Shaping a minibinder against HypB

How can a small protein fit a surface where charged and oily side chains lie side by side? This mostly helical site on the bacterial hydrogenase maturation factor HypB mixes arginines and aspartates, which are costly to strip of water, with nonpolar residues that favor burial. Each variant below alters a 70-residue binder and is compared with the running best, which is initially the starting design. All structures and binding effects are computed, not measured.

Target sequence: MLGENDRRASRNRARFETDGVLALNLLSSPGSGKTTLLCETVKALQSELPVAVIEGDQQTSNDADRIRATGAPAIQVNTGKGCHLDAAMIEDAANGLSAEEGSVLFIENVGNLVCPAAFDLGEAAKVVILSVTEGEDKPIKYPDMFAVADLMILNKIDLAPYVQFDIARCMGMARRVNPSLQILQLSATTGEGLEAWLDWVRERRAGLLATRAA

Starting binder sequence: SPNFSPKEEAYIALFRILRAAEKYAAENGLGDDPVLQDLFRQVSEKMAELDPTGVGRILDEIIGYLKAKQ

In silico complex, binder last:
Amino acid sequence: MLGENDRRASRNRARFETDGVLALNLLSSPGSGKTTLLCETVKALQSELPVAVIEGDQQTSNDADRIRATGAPAIQVNTGKGCHLDAAMIEDAANGLSAEEGSVLFIENVGNLVCPAAFDLGEAAKVVILSVTEGEDKPIKYPDMFAVADLMILNKIDLAPYVQFDIARCMGMARRVNPSLQILQLSATTGEGLEAWLDWVRERRAGLLATRAA
Amino acid sequence: SPNFSPKEEAYIALFRILRAAEKYAAENGLGDDPVLQDLFRQVSEKMAELDPTGVGRILDEIIGYLKAKQ
Repeated sequence: MLGENDRRASRNRARFETDGVLALNLLSSPGSGKTTLLCETVKALQSELPVAVIEGDQQTSNDADRIRATGAPAIQVNTGKGCHLDAAMIEDAANGLSAEEGSVLFIENVGNLVCPAAFDLGEAAKVVILSVTEGEDKPIKYPDMFAVADLMILNKIDLAPYVQFDIARCMGMARRVNPSLQILQLSATTGEGLEAWLDWVRERRAGLLATRAA
Repeated sequence: SPNFSPKEEAYIALFRILRAAEKYAAENGLGDDPVLQDLFRQVSEKMAELDPTGVGRILDEIIGYLKAKQ
């Protein structure tokens, strides 16, 4: 029997497909640079396509203000003591946003590599974000997250010369956990590798819209 | 290609068994079983602690539970 979350996730997925909205679930631990990456992504894309944000965090911090400062429509979802978003929260937030056709909807999940892996939100893809300032062994410590992800972003590569982080080992562990995992290396702050990520988003959006038009 | 230690290879092998158990449970209508969900949570905690003995012990319990449900 499907759980209540999975029933709501199926409705969200059908709605996003009908509305022509590409929903992307962004997952990380704290310190990954997820919010900075999201802000740079929104700034780069919003001149060419509609963008909306659902922010699932307990914080009403500078990070939330930074997203709002981009000008993109955004809703913050308070998870309370929860360590993840669920499909009901996404359903409610999406109703409040009313994202237009062709939108990319970024869902910034709670900064946790365990809880969110189990919860389908109805998103089109899961993107896990890890930085070179974290532990390179996180793919085998939190394998459920990397096993369900469609894309891994290794962020902050501009810091690689100054930290002890074996990029090849990290990517190797991630690919052993998920042989189909796509991996991109980038720096949100310098822009290195950012265009490959933007193209990934554009291609996924184009694919969704093409399938919908058929 | 990176070379992984025998311990790291054991972790990857244990995770593959765990993932197969998760898929089996879901395919057999046990995805919402509260005993299994608690066991899956416990094994995730042991993986995060890098405790292969703990992972193996809980995985044995998961497999035994799945067999008892047959």

True or false: D32L makes the design a weaker binder of HypB. False; its predicted binding barely shifts. The binder's loop residue D32 only grazes target M1, L2 and G3, and leucine likewise just brushes the latter two. Elsewhere, binder R19 loses contact with target A147, at no evident net cost. The change is not kept.

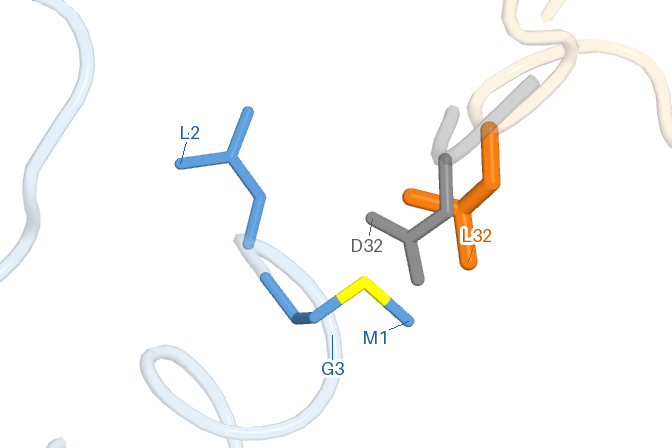
D32L beside target M1, L2 and G3, with the old side chain in gray, the new one in orange and the target's residues in blue. Only one of the repeated predictions is pictured each time, with dashes for its possible hydrogen bonds; the description keeps to bonds found in a majority of the models.

Should E8Q be considered a gain-of-binding variant? No, it is predicted to lose binding. E8, in the binder's first helix, forms a salt bridge with target R169. Glutamine is similar in size but uncharged, so the missing charge is the likely cause, though the variant cannot be placed reliably on the target. E8 stays.

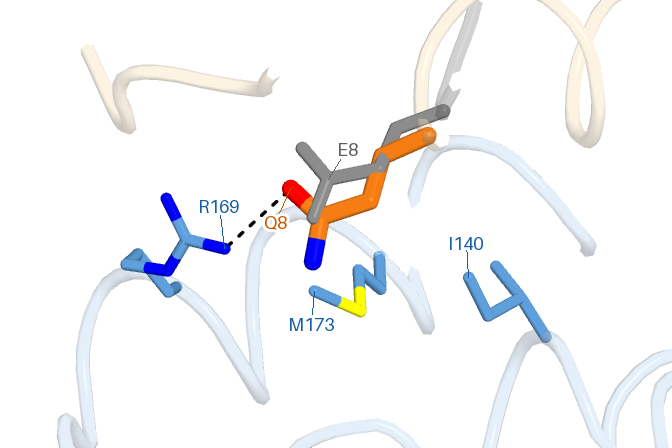
E8Q with target I140, R169 and M173.

Should E9D go into an affinity-maturation round? It is optional; modelled binding seems unaffected. Binder E9, also in the first helix, pairs with target R176, and aspartate keeps that salt bridge despite being one carbon shorter. Either acid appears to reach, and the running best keeps E9.

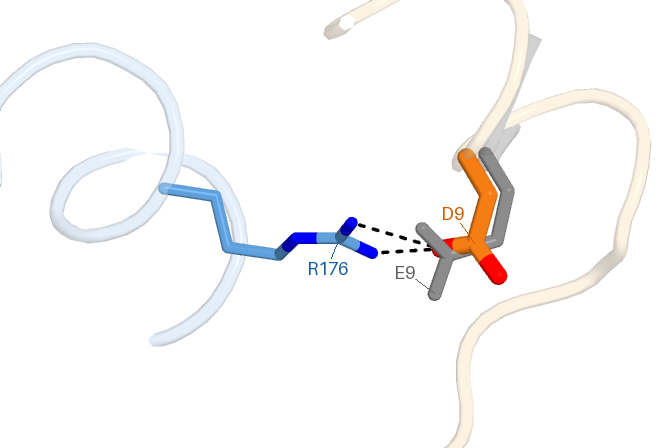
E9D with target R176.

Would the variant with F4G and F15K be preferred over the running best for engaging the target? No, the running best is predicted to bind far better. Binder F4, in the opening loop, lies against target R169, G172, M173 and R176, while F15 in the binder's first helix covers target P143, D144, A147 and V177. The variant has no dependable pose. Glycine removes one ring and lysine replaces the other with a charged chain, so lost packing is plausible, but neither change can be blamed alone. Both are dropped.

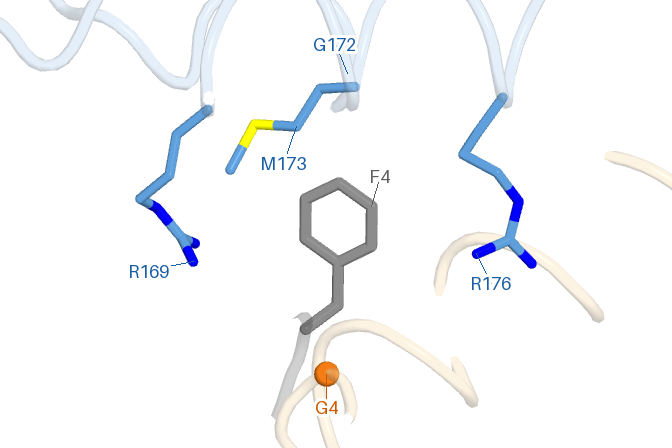
F4G laid onto the earlier design's pose, with target R169, G172, M173 and R176.

Is the variant with E8K and D32I a weaker or stronger partner for the target? Much weaker, by prediction. Its position on HypB is uncertain, but lysine puts a positive charge where binder E8 paired with target R169. That reversal is the likelier cause, since E8Q already hurt and the binder's peripheral position 32 tolerated leucine, although D32I is not tested alone. Neither is kept.

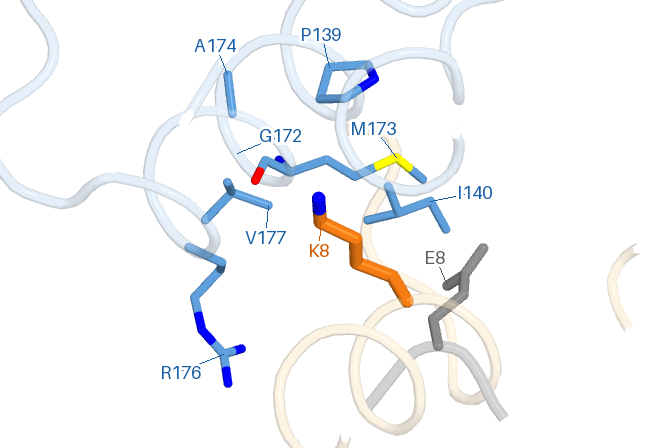
E8K laid onto the earlier design's pose, with target residues including I140, M173 and R176.

True or false: E8N together with F15I weakens binding to the target. True, predicted binding falls steeply. No trustworthy pose emerges, so the explanation rests on the old contacts. Asparagine lacks the charge to pair with target R169, and branched isoleucine may cover the patch around target P143 less well than a flat ring. Their shares of the loss are unknown, and the running best stands.

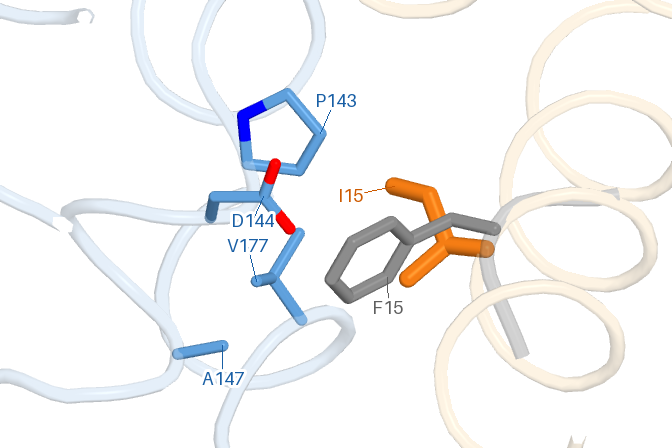
F15I laid onto the earlier design's pose, with target P143, D144, A147 and V177.

Should F15K with M47I be considered a gain-of-binding variant? No, the computed loss is large. Binder F15 and M47, from the first and second helices, both rest on target P143, so the pair may strip that proline of its cover. The variant's own contacts cannot be established, and it is set aside. The result again points to the binder's F15, without isolating it.

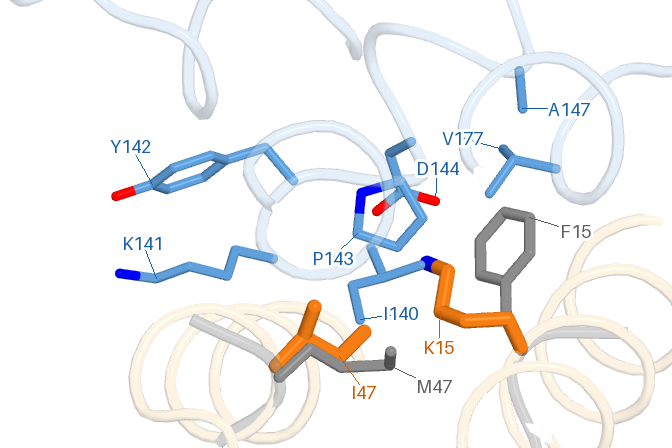
F15K and M47I laid onto the earlier design's pose, with target residues including Y142, P143, D144 and V177.

Should I12D go into an affinity-maturation round? No; it is expected to undermine binding severely. I12, in the binder's first helix, packs against target R176. An acid might look like a good partner for arginine, yet this variant finds no convincing placement. The position probably needs nonpolar bulk, which a short, strongly hydrated aspartate cannot supply. The change is rejected.

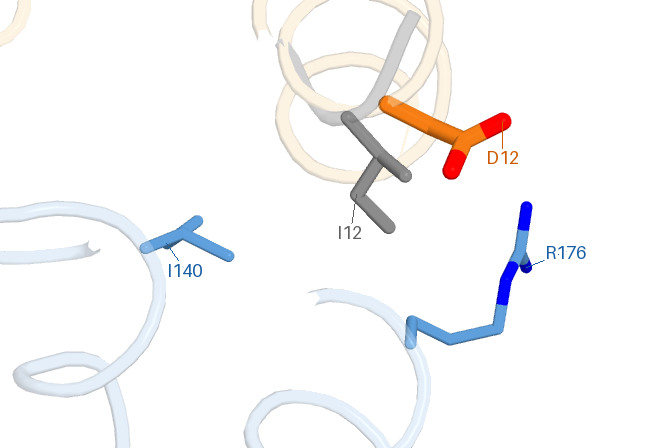
I12D laid onto the earlier design's pose, with target I140 and R176.

Would the E61Q variant be preferred over the running best? No; neither is predicted to bind better. Position 61 is in the binder's third helix, and neither glutamate nor glutamine makes lasting contact with the target. Removing a charge here seems to matter little, and E61 remains.

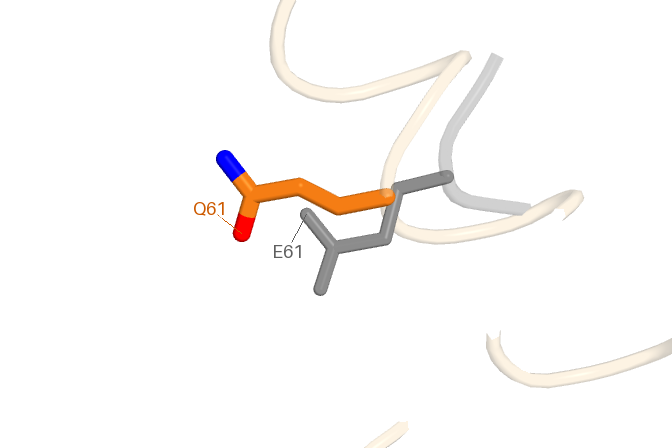
E61Q, with no target residue near enough to be drawn.

Is the variant with I12L and R16M a weaker or stronger partner? Apparently neither, as modelled. In the binder's first helix, L12 keeps the contact with target R176 and adds target I140. Binder R16 had hydrogen-bonded to the backbone of target R176 while holding a like charge close to it; methionine gives up both and has no stable contact. Gains and losses may cancel, or all may be small. Neither change is carried forward.

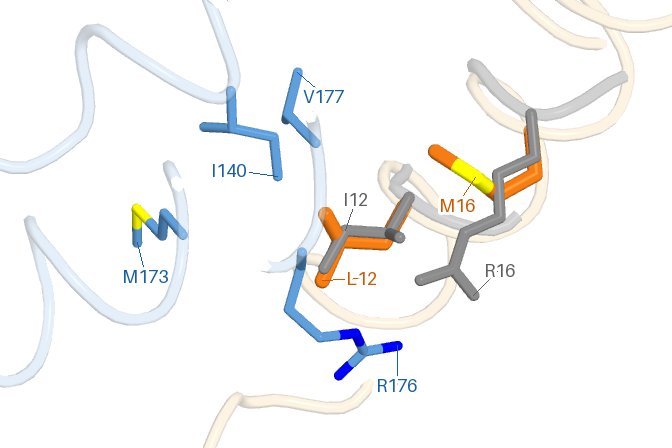
I12L and R16M with target I140, M173, R176 and V177.

True or false: N3F with G31R makes the design a weaker binder. False, it is predicted to become stronger. Both positions lie in binder loops. Position 3 keeps its backbone hydrogen bond to target R169. Binder G31 had no persistent contact, whereas arginine leans on target L2, forms a salt bridge with target D6 and hydrogen-bonds to the backbone of target A118. These contacts could explain the gain, but the changes come together, so neither can take the credit. Both enter the running best.

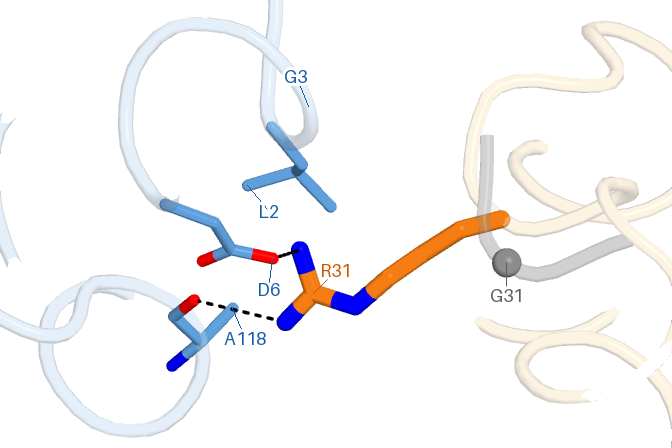
G31R with target L2, G3, D6 and A118.

Should L50E be considered a gain-of-binding variant? No, its computed binding drops. In the running best, the binder's loop residue L50 sits against target I140 and K141. Glutamate still touches K141 and forms a salt bridge with it, but loses I140 and comes near the negative target D137. Repulsion and lost packing probably outweigh the new ion pair, and L50 is retained.

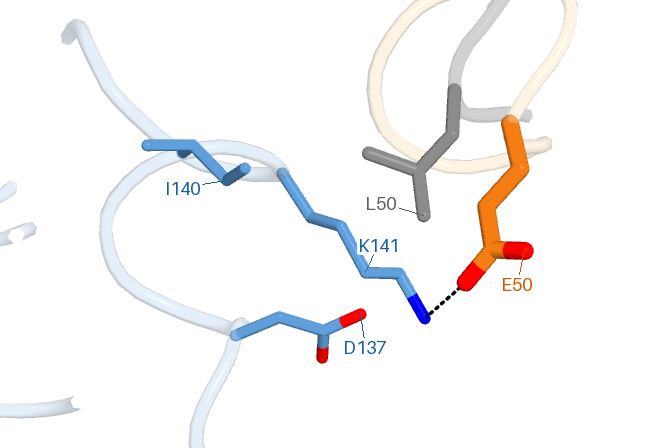
L50E with target D137, I140 and K141.

Should I12D and A48D go into an affinity-maturation round together? No; they are predicted to weaken binding greatly. Charges replace binder I12, against target R176, and the second helix's A48, against target Y142, and no reliable bound arrangement results. I12D alone was already very damaging, so this says little about A48D. Both are left out.

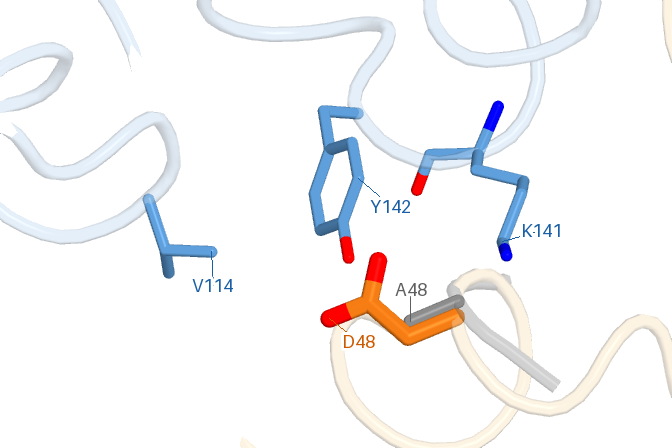
A48D laid onto the earlier design's pose, with target V114, K141 and Y142.

Would the I12F variant be preferred over the running best? Yes, it is predicted to bind far better. Where isoleucine met only target R176, phenylalanine spans target I140, M173 and R176. The broad ring seems to fill a largely nonpolar space. That reading fits the loss with aspartate and the neutral result of the variant carrying the smaller leucine. I12F joins the running best.

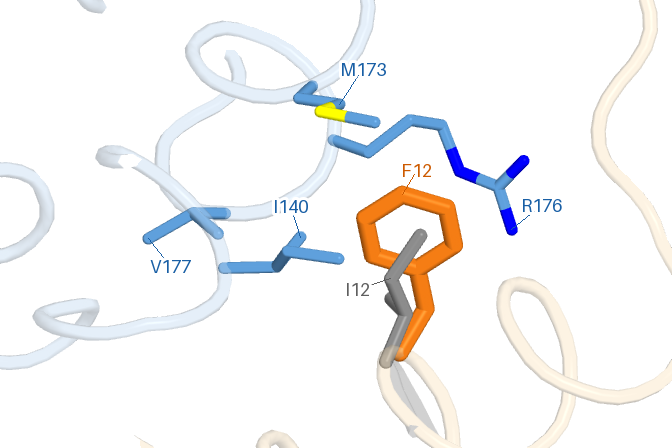
I12F with target I140, M173, R176 and V177.

Is the Y11L variant a weaker or stronger partner? Stronger, the prediction suggests. Y11, in the binder's first helix, hardly reaches target I140, while leucine settles against it, perhaps because its shape fits better. Binder E8 also gains contact with I140, although binder L50 loses it and binder P2 leaves target R169. Y11L is carried forward.

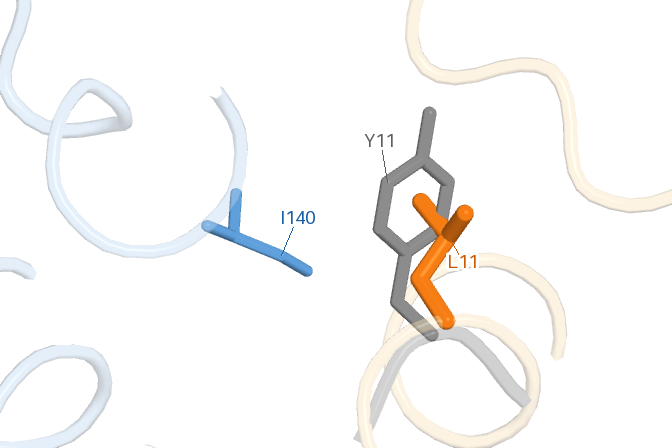
Y11L with target I140.

True or false: E22H makes the design a weaker binder. False; computed binding is about the same. E22, in the binder's first helix, lies near the like charge of target D144. Histidine removes that pairing but only skims D144. The repulsion may be mild, leaving little to gain, and E22 stays.

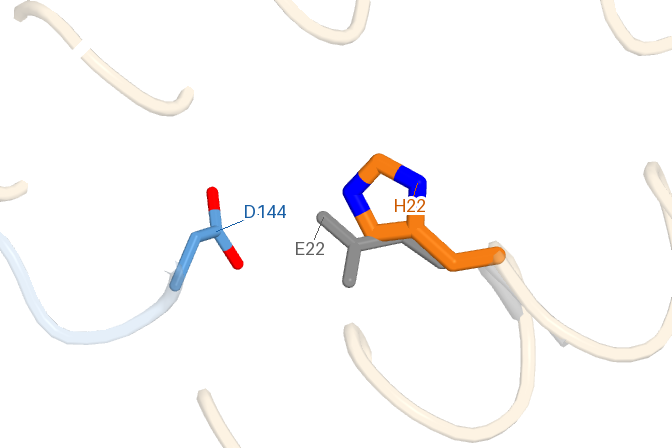
E22H with target D144.

Should R31I be considered a gain-of-binding variant? No, its predicted effect is neutral. Isoleucine keeps this binder loop against target L2 but loses the salt bridge to target D6 and the hydrogen bond to target A118, while binder P2 regains target R169. The polar contacts therefore look dispensable, and the earlier gain may have come from packing on L2, from N3F, or from both. The running best keeps R31.

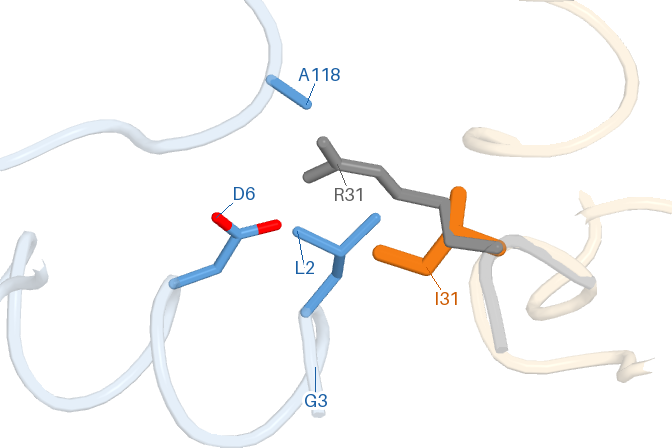
R31I with target L2, G3, D6 and A118.

Should F4Y and E22D go into an affinity-maturation round? No; together they seem to undermine modelled binding. Binder F4 rests on target G172, M173 and R176. Tyrosine instead packs against target R169 and M173 and hydrogen-bonds to their backbones, giving up G172 and R176. Binder D22 no longer sits close to target D144, and target I140 gains binder M47 but loses binder E8. The shifted ring is the likelier cause, since position 22 tolerated histidine, but it is not isolated. Neither change is kept.

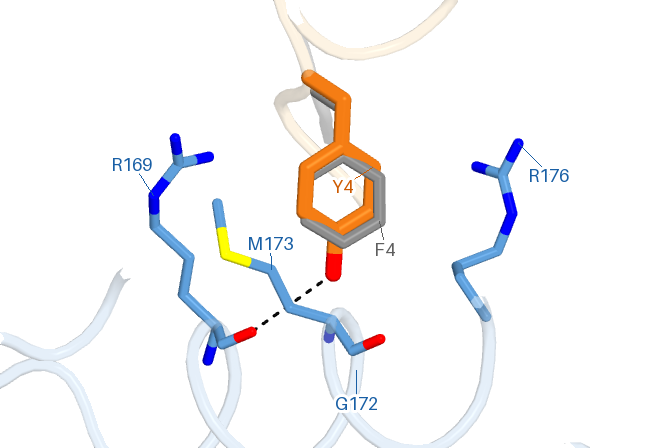
F4Y with target R169, G172, M173 and R176.

The best design overall carries N3F, Y11L, I12F and G31R. It has a confidently modelled interface and is predicted to bind far better than the start.

Final binder sequence: SPFFSPKEEALFALFRILRAAEKYAAENGLRDDPVLQDLFRQVSEKMAELDPTGVGRILDEIIGYLKAKQ

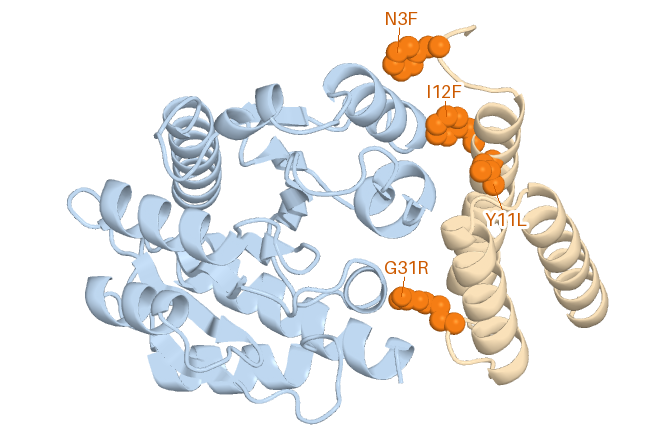
The whole final complex, with the target pale blue, the binder pale orange and the side chains that differ from the start as orange spheres.

The predictions favor a binder whose first helix lays nonpolar side chains on HypB: leucine at 11 against target I140, and phenylalanine at 12, which in the final complex meets target I140, M173, R176 and V177. Phenylalanines at binder positions 4 and 15 also look worth keeping, though they are changed only in pairs. Binder M47, A48 and L50 extend the packing over target P143, Y142 and K141, respectively.

Around this core, the predictions favor glutamate at binder position 8 for target R169, and accept either acid at 9 for target R176. Arginine or isoleucine at 31 can meet target L2, and binder positions 22, 32 and 61 tolerate the single changes tried. They argue against removing the charge at 8, placing an acid at 12 or 50 and, less certainly, replacing the rings at 4 and 15. On this surface, a new salt bridge or hydrogen bond is not expected to be worth much if it costs nonpolar packing.